# Substitutions in a nanobody against a Burkholderia VRR-NUC protein

The target is a VRR-NUC domain-containing protein from Burkholderia: MKKLSTLEHEIEDRLVLGLARAGHLCLKFISPGFPGVPDRIVLTADGRVFFIECKAPNMPLRRTQPAVLGLLRKMGHRVEVIDTFAQVEQILAEVCA

The starting binder is a 126-residue nanobody: DVQLVESGGGLVQAGGSLRVSCAASGRILSIVHAGWFRQAPGKEREFVAAIMWSSGSTYYADSVKGRFTISRDSAKNTVYLQMNSLKPEDTAVYYCAAMILQFSPDSGELQVVLYWGQGTQVTVSS

Predicted structure:
Amino acid sequence: MKKLSTLEHEIEDRLVLGLARAGHLCLKFISPGFPGVPDRIVLTADGRVFFIECKAPNMPLRRTQPAVLGLLRKMGHRVEVIDTFAQVEQILAEVCA
Amino acid sequence: DVQLVESGGGLVQAGGSLRVSCAASGRILSIVHAGWFRQAPGKEREFVAAIMWSSGSTYYADSVKGRFTISRDSAKNTVYLQMNSLKPEDTAVYYCAAMILQFSPDSGELQVVLYWGQGTQVTVSS
Repeated sequence: MKKLSTLEHEIEDRLVLGLARAGHLCLKFISPGFPGVPDRIVLTADGRVFFIECKAPNMPLRRTQPAVLGLLRKMGHRVEVIDTFAQVEQILAEVCA
Repeated sequence: DVQLVESGGGLVQAGGSLRVSCAASGRILSIVHAGWFRQAPGKEREFVAAIMWSSGSTYYADSVKGRFTISRDSAKNTVYLQMNSLKPEDTAVYYCAAMILQFSPDSGELQVVLYWGQGTQVTVSS
């Protein structure tokens, strides 16, 4: 049986690879001293910016994450929380269309 | 390895104007997004304004629309907040935030890092 952390990485890897194949950057997003930021920031070829948090299937956000994700949404950013491969495919279809 | 330094805060009478600035220095390939947040005593930090660096597109909290203007000077890696028609409820510490595109010093990978400044106090007297 795969560990939940392994499944999370596979979801993230599919997202990163799919976006890269479409010409978009899916980069690590880091916030020293401010925990709970999403794992990934997407910079699209046409200049859009949005955030993605990848979780293992059915894993809840950590305690600090809902507040941080809310803050990013208040700044006007699209913020997605995904935990399935189907959600990855939906994002790829939306961004790559 | 990146520092954001705010300046221009101070005491101003209600109805007055003030301009704060934030200069970014250090290991910067480019700025992705920059903005201002504020925190009044006993309250949560709240969004004020943001600017997309490449396009110049701006975003404002409803409470400041029409009174505050965010702008940038790309040559100086500096973001500004012009605050007009100031009210006592605008009193807060104003924090600069920026999402910086850079190479990781450890891995060499391209990444985006969110940095915060130390804040500058704005006080609006009635």

All structures and binding effects here are predictions from computer models, not measurements. Numbering is sequential along each chain rather than by an antibody scheme.

## The site

The binder's CDR3 runs alongside a target strand, with Val112 and Leu114 hydrogen bonding to its backbone at Lys28 and Ile30. CDR3 side chains cover the target's hydrophobic Leu27, Phe29, Ile30, Ile41 and Phe51. The binder's framework Phe37 and Phe47 meet Met75 on a target helix, while CDR1 and CDR2 reach the target's Leu43, Val49 and His77.

Each trial modifies the baseline, the best design so far.

## Trial 1: Leu101 to Ile, Val112 to Ile

In CDR3, Leu101 grazes the target's Leu27, while Val112 rests on its Phe29 and Ile41. Against the baseline, the pair likely loses heavily on predicted binding. No reliable pose emerges. An extra carbon at 112 may crowd the paired strands, though Ile101 could contribute.

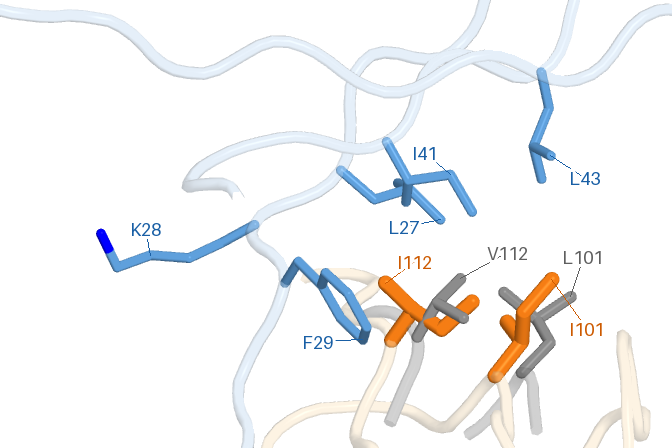
Val112 to Ile and Leu101 to Ile near the target's Leu27, Phe29 and Ile41, with old side chains gray, new ones orange and target residues blue. Only one of the repeated predictions is pictured each time, with dashes for its possible hydrogen bonds; the text follows the consensus of the predictions, so the two can differ.

## Trial 2: Leu110 to Gln

The binder's Leu110, in CDR3, lies against the target's Leu27. The Gln variant is predicted to be less able to bind, and its placement is uncertain. A polar amide is presumably a poor replacement in a leucine-to-leucine contact.

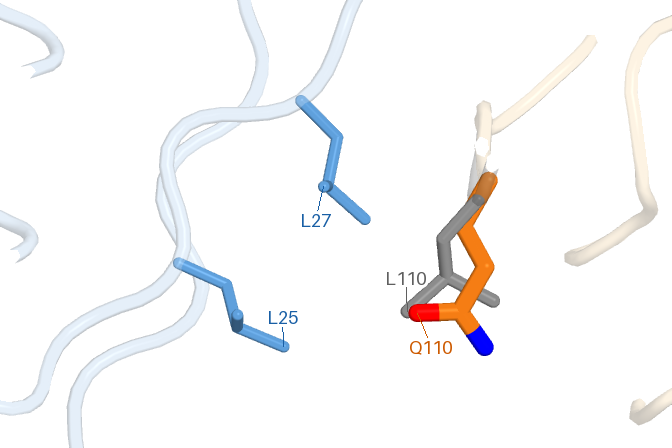
Leu110 to Gln beside the target's Leu25 and Leu27.

## Trial 3: Val112 to Arg, Leu114 to Tyr

These binder residues both pair with the target strand and touch its Phe29; Leu114 also meets Ser31. Relative to the baseline, the modelled variant probably binds far worse. It has no dependable pose. Burying a long, charged Arg is a plausible cause, and Tyr114 cannot be judged separately.

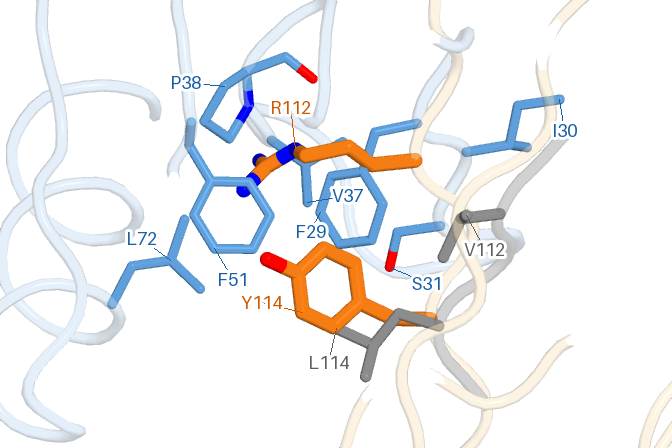
Val112 to Arg and Leu114 to Tyr, overlaid on the baseline pose near the target's Phe29, Ile30 and Ser31.

## Trial 4: Tyr59 to Leu, Gln111 to Pro

Tyr59 in CDR2 brushes the target's Met75, and Gln111 in CDR3 leans on its Ile30. Were the binder to take on both substitutions, the predicted result would be a large loss of binding. The complex is poorly defined. Proline may distort the CDR3 strand, although Leu59 could also be responsible.

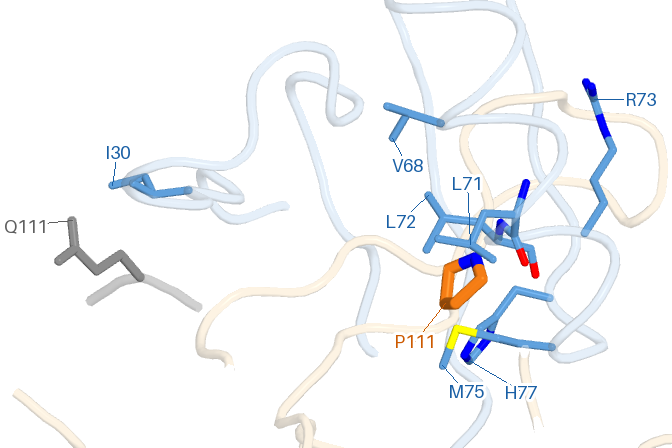
Gln111 to Pro, overlaid on the baseline pose, with the target's Ile30, Leu71 and Met75.

## Trial 5: Val112 to Leu

The binder's Val112, seated on the target's Phe29 and Ile41, now changes alone. Leu is predicted to lose to the baseline by a wide margin, with no trustworthy pose. Hydrophobicity alone seems insufficient: valine's compact shape and preference for strands may both matter.

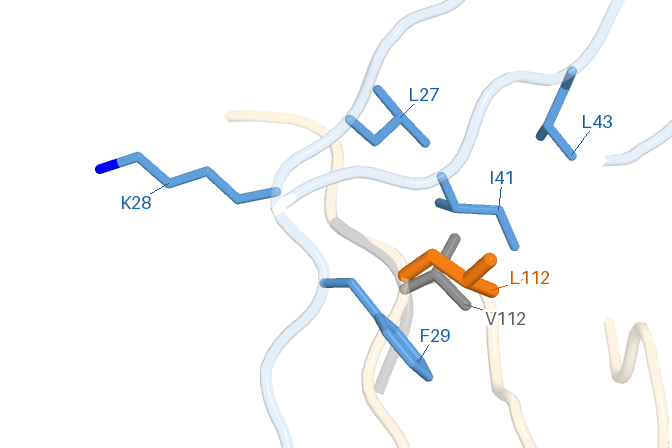
Val112 to Leu among the target's Leu27, Phe29 and Ile41.

## Trial 6: Tyr59 to Phe, Leu110 to Ile

The binder's Tyr59 skims the target's Met75, and Leu110 contacts its Leu27. This variant is expected to leave the binder less able to bind. No clear pose explains why such conservative changes cost anything; either the missing hydroxyl or the shifted branch point could matter.

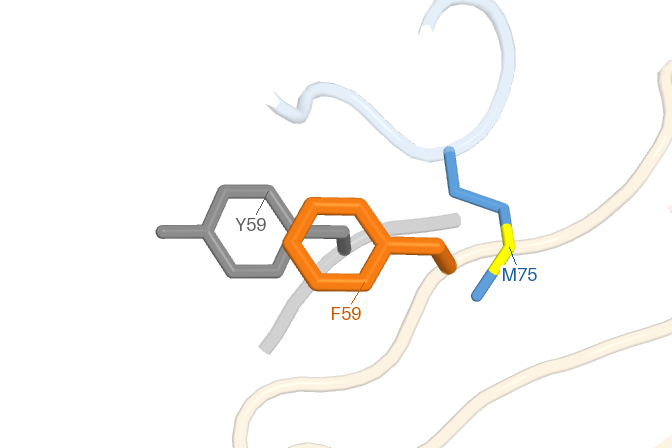
Tyr59 to Phe beside the target's Met75.

## Trial 7: Tyr59 to Arg, Val112 to Ile

The binder's Tyr59 sits at the edge of the target's Met75, and Val112 covers its Phe29 and Ile41. In the model, the variant probably binds much worse than the baseline and lacks a settled position. Ile112 is shared with trial 1, which casts suspicion on it without clearing Arg59.

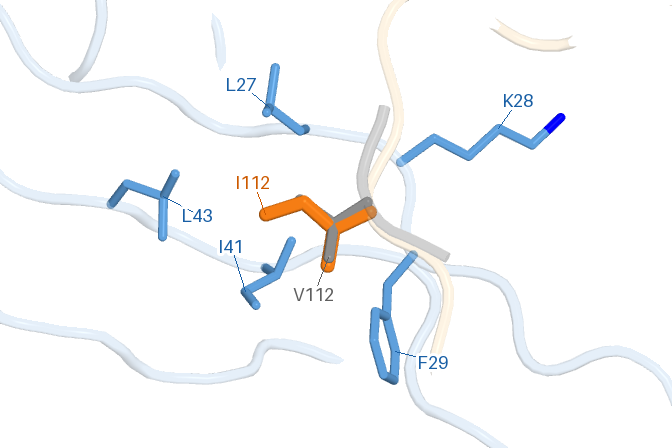
Val112 to Ile near the target's Lys28, Phe29 and Ile41.

## Trial 8: Met99 to Trp

Met99 in CDR3 nestles among the target's Phe29, Ile41 and Phe51. With Trp here, the predicted result is a loss of binding. The pose is unresolved, but a rigid double ring may not fit where flexible methionine does.

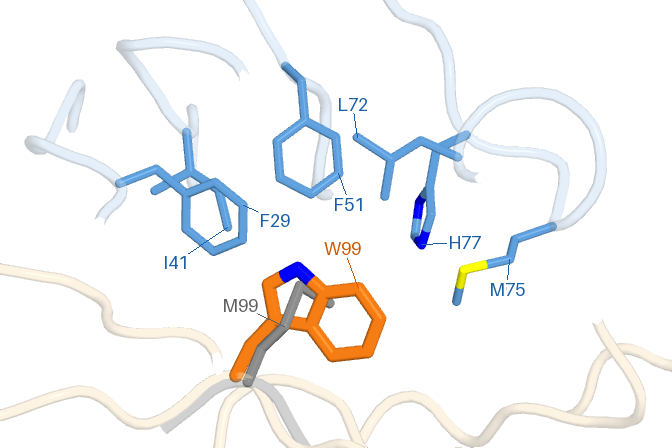
Met99 to Trp among the target's Phe29, Ile41 and Phe51.

## Trial 9: Leu110 to Arg, Val112 to Ser

The binder's Leu110 and Val112 cover the target's Leu27, Phe29 and Ile41 between them. Against the baseline, the pair is computed to lose heavily, yielding no credible pose. Both substitutions put polar groups on a hydrophobic surface, and either could explain the loss.

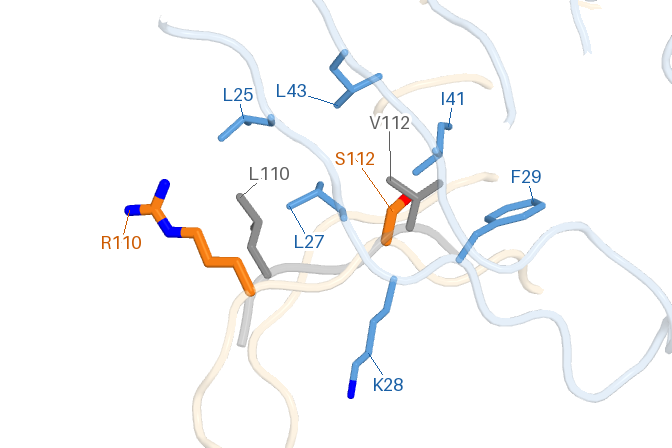
Val112 to Ser and Leu110 to Arg near the target's Leu27, Phe29 and Ile41.

## Trial 10: His33 to Thr, Tyr59 to His

His33 in CDR1 touches and hydrogen bonds to the target's His77, while the binder's Tyr59 only grazes Met75. The variant is predicted to be far better able to bind, and it becomes the baseline.

Thr33 keeps both interactions with His77, and His59 settles against the target's Met75 and Gly76. Elsewhere, the binder's Val32 gains contact with Val49, Ala50 with Met75, and Met52 with His77. Smaller side chains may let this face sit closer, though neither substitution can be credited alone.

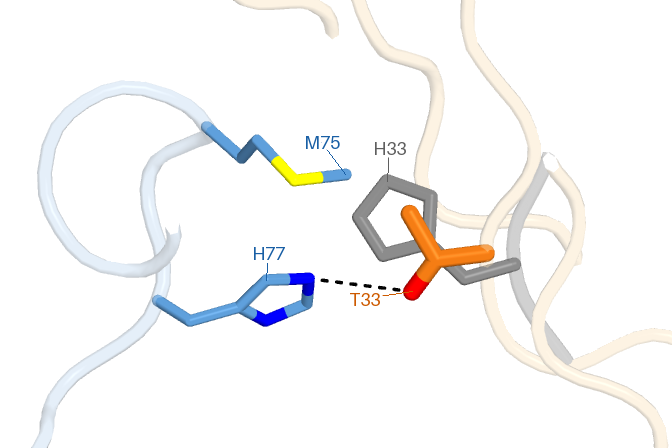
His33 to Thr beside the target's Met75 and His77.

## Trial 11: Val32 to Ile, Met52 to Ile

In this baseline, Val32 in CDR1 meets the target's Val49, and Met52 in CDR2 meets its His77. The modelled variant probably binds better, so both substitutions are carried forward.

Ile32 spans the target's Leu43 and Val49, and Ile52 stays on His77. The binder's Trp116 gains contact with the target's Phe34, while a salt bridge from binder Glu109 to target Lys28 disappears. Fuller hydrophobic packing may outweigh that loss.

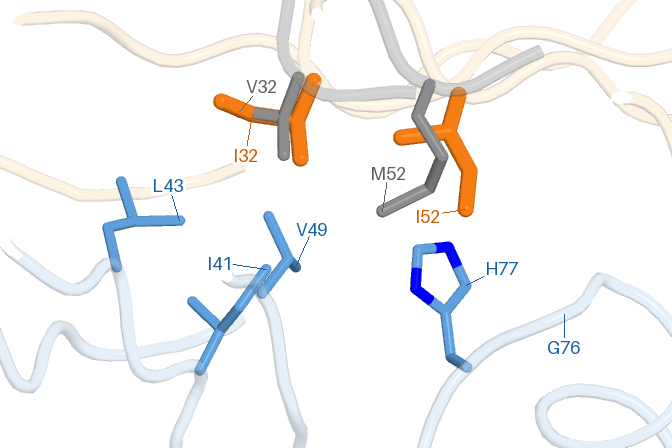
Val32 to Ile and Met52 to Ile near the target's Leu43, Val49 and His77.

## Trial 12: Ile32 to His, Val113 to Thr

The binder's Ile32 covers the target's Leu43 and Val49, while Val113 in CDR3 covers its Ile30 and Pro32. Adopting both substitutions would bring a large predicted loss of binding. No firm pose is found. Each adds polarity to a nonpolar contact, a likely source of the penalty.

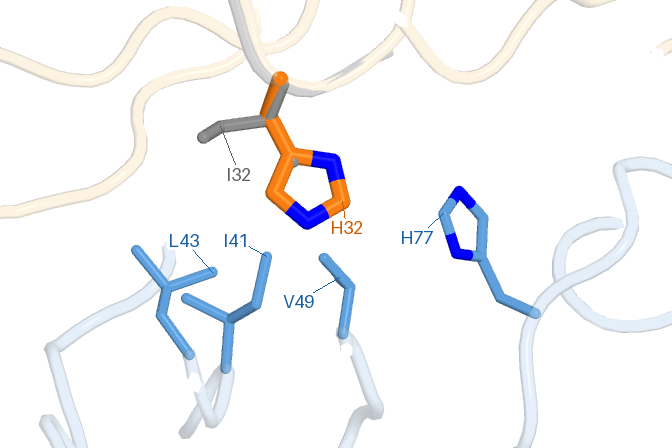
Ile32 to His, overlaid on the baseline pose near the target's Leu43 and Val49.

## Trial 13: Thr33 to Pro, Val113 to Met

The binder's Thr33 hydrogen bonds to the target's His77, and Val113 rests on its Ile30 and Pro32. This pair is expected to fall far behind the baseline on binding.

Met113 keeps valine's partners, but Pro33 makes no lasting contact. The binder's Phe47, Ala50 and Ile52 also lose their respective contacts with Lys74, Met75 and His77. This points toward proline, which cannot donate a hydrogen bond, though Met113 is not tested alone.

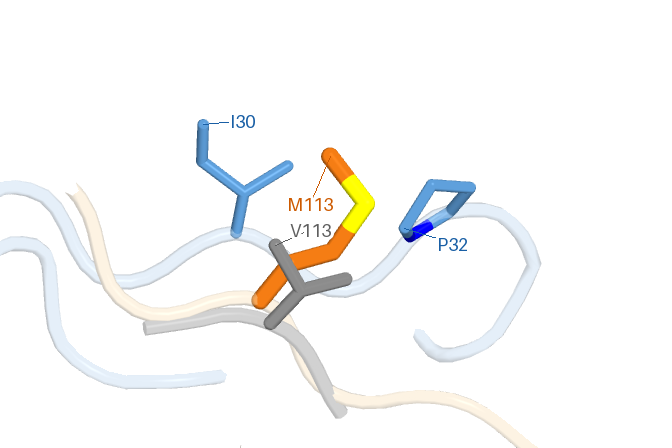
Val113 to Met against the target's Ile30 and Pro32.

## Trial 14: Leu110 to Gln

This substitution returns on the current baseline, where the binder's Leu110 still touches the target's Leu27. It is predicted to leave the binder far less able to bind, without a reliable pose. Gains elsewhere apparently do not make this leucine dispensable.

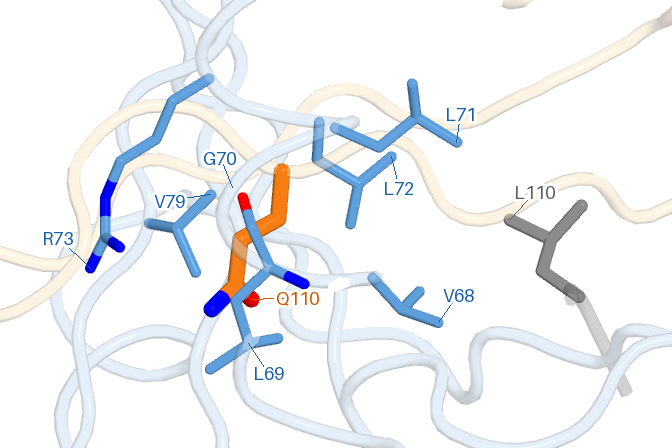
Leu110 to Gln, overlaid on the baseline pose, with the target's Val68, Leu71 and Leu72.

## Trial 15: Ile52 to Asn, His59 to Tyr

In CDR2, Ile52 contacts the target's His77, and His59 contacts its Met75 and Gly76. Relative to the baseline, the modelled variant probably binds far worse. Tyr59 retains histidine's partners, whereas Asn52 leaves His77 and only brushes Val49. Lost packing at 52 is a plausible cause, but the larger ring at 59 may contribute.

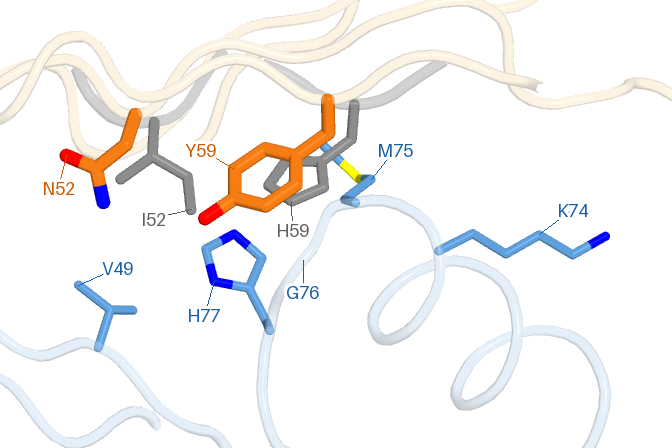
His59 to Tyr and Ile52 to Asn near the target's Val49, Met75, Gly76 and His77.

## Trial 16: Leu101 to Asn, Leu110 to Glu

The binder's Leu101 lightly touches the target's Leu27 and Leu43, and Leu110 lies on Leu27. Were both replaced, binding would be expected to drop sharply. The pose is uncertain, but an amide and a charge probably make poor cover for these target leucines.

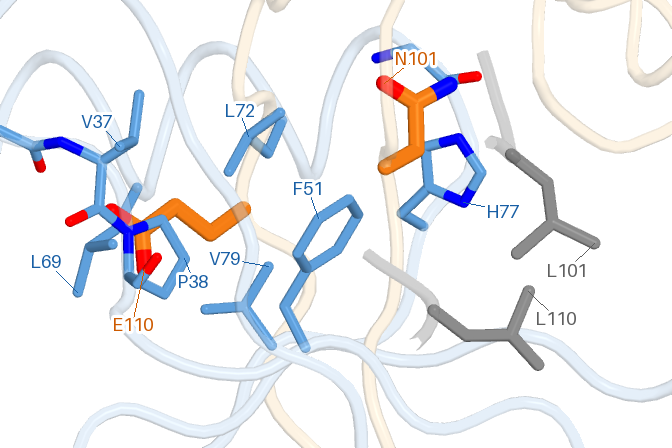
Leu110 to Glu and Leu101 to Asn, overlaid on the baseline pose, with the target's Val37, Phe51 and Leu72.

## Trial 17: Leu114 to Trp

The binder's Leu114 touches the target's Phe29 and Ser31 and forms a backbone hydrogen bond with Ile30. Against the baseline, Trp likely wins on predicted binding, and it is kept.

Trp114 preserves those interactions and also reaches the target's Phe34, Val37, Leu72 and Met75. Its broad ring appears to fill a hydrophobic hollow between loop and helix that leucine leaves partly empty.

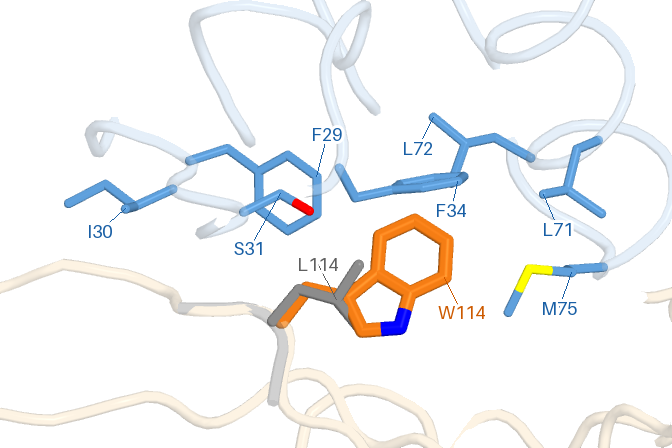
Leu114 to Trp among the target's Phe29, Phe34, Leu72 and Met75.

## Trial 18: Ser54 to Ala

Ser54 in CDR2 makes glancing contact with the target's Gly47. The Ala variant is predicted to be about as able to bind, and the baseline stays. Ala54 has no steady partner, suggesting that this peripheral position contributes little.

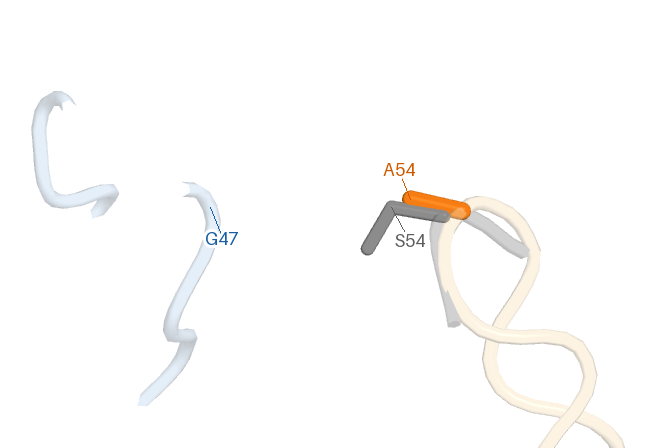
Ser54 to Ala near the target's Gly47.

## Trial 19: His59 to Leu, Val112 to Asn

The binder's His59 lies on the target's Met75 and Gly76, and Val112 on its Phe29 and Ile41. The modelled variant probably binds far worse than the baseline, and no convincing pose results. Polar Asn seems ill suited to valine's hydrophobic seat, though Leu59 may share the blame.

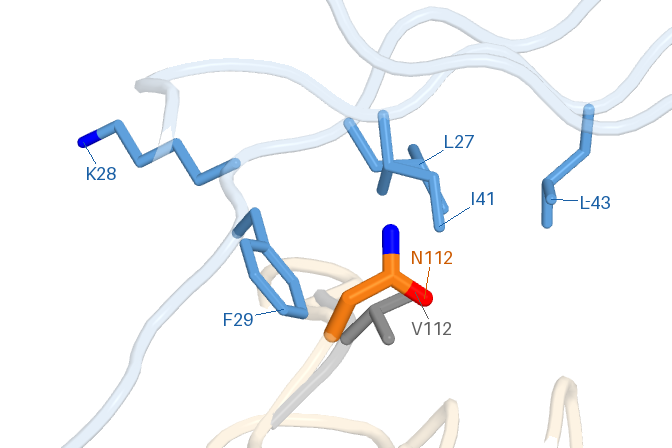
Val112 to Asn, overlaid on the baseline pose near the target's Lys28, Phe29 and Ile41.

## The resulting design

The best design overall comes from trial 17: DVQLVESGGGLVQAGGSLRVSCAASGRILSIITAGWFRQAPGKEREFVAAIIWSSGSTHYADSVKGRFTISRDSAKNTVYLQMNSLKPEDTAVYYCAAMILQFSPDSGELQVVWYWGQGTQVTVSS

It carries Val32 to Ile, His33 to Thr, Met52 to Ile, Tyr59 to His and Leu114 to Trp. Its interface is modelled with confidence, and it is predicted to bind far better than the starting nanobody.

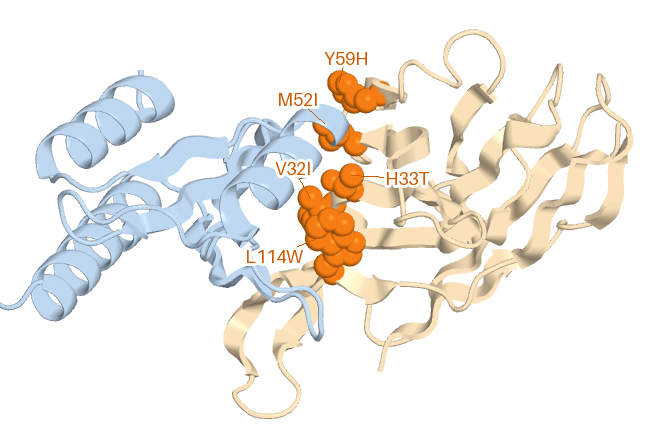
The final complex, with the target pale blue, the binder pale orange and side chains that differ from the start as orange spheres.

## What this target wants from a binder

The predictions favor a CDR3 strand that pairs with the target's backbone at Lys28 and Ile30 and carries well-fitted hydrophobic side chains. Keep the binder's Val112 over Phe29 and Ile41: every variant replacing it fares far worse, although only Leu is tested alone. Keep Leu110 on Leu27 and flexible Met99 on Phe29 and Phe51. Bulk is rewarded at 114, where Trp reaches the target's loop and helix, but penalized at 99.

Around the target's Met75, Gly76 and His77, the models favor a compact hydrogen-bonding Thr33, Ile52 and His59, supported by the binder's Phe37, Phe47 and Ala50. Nearby, Ile32 covers the target's Leu43 and Val49. The substitutions at these positions arrive in pairs, so their individual worth is less certain.

The predictions discourage polar or charged side chains at the binder's hydrophobic contacts and, more tentatively, proline at 33 or 111. Close nonpolar fit appears to matter more than the salt bridge to the target's Lys28.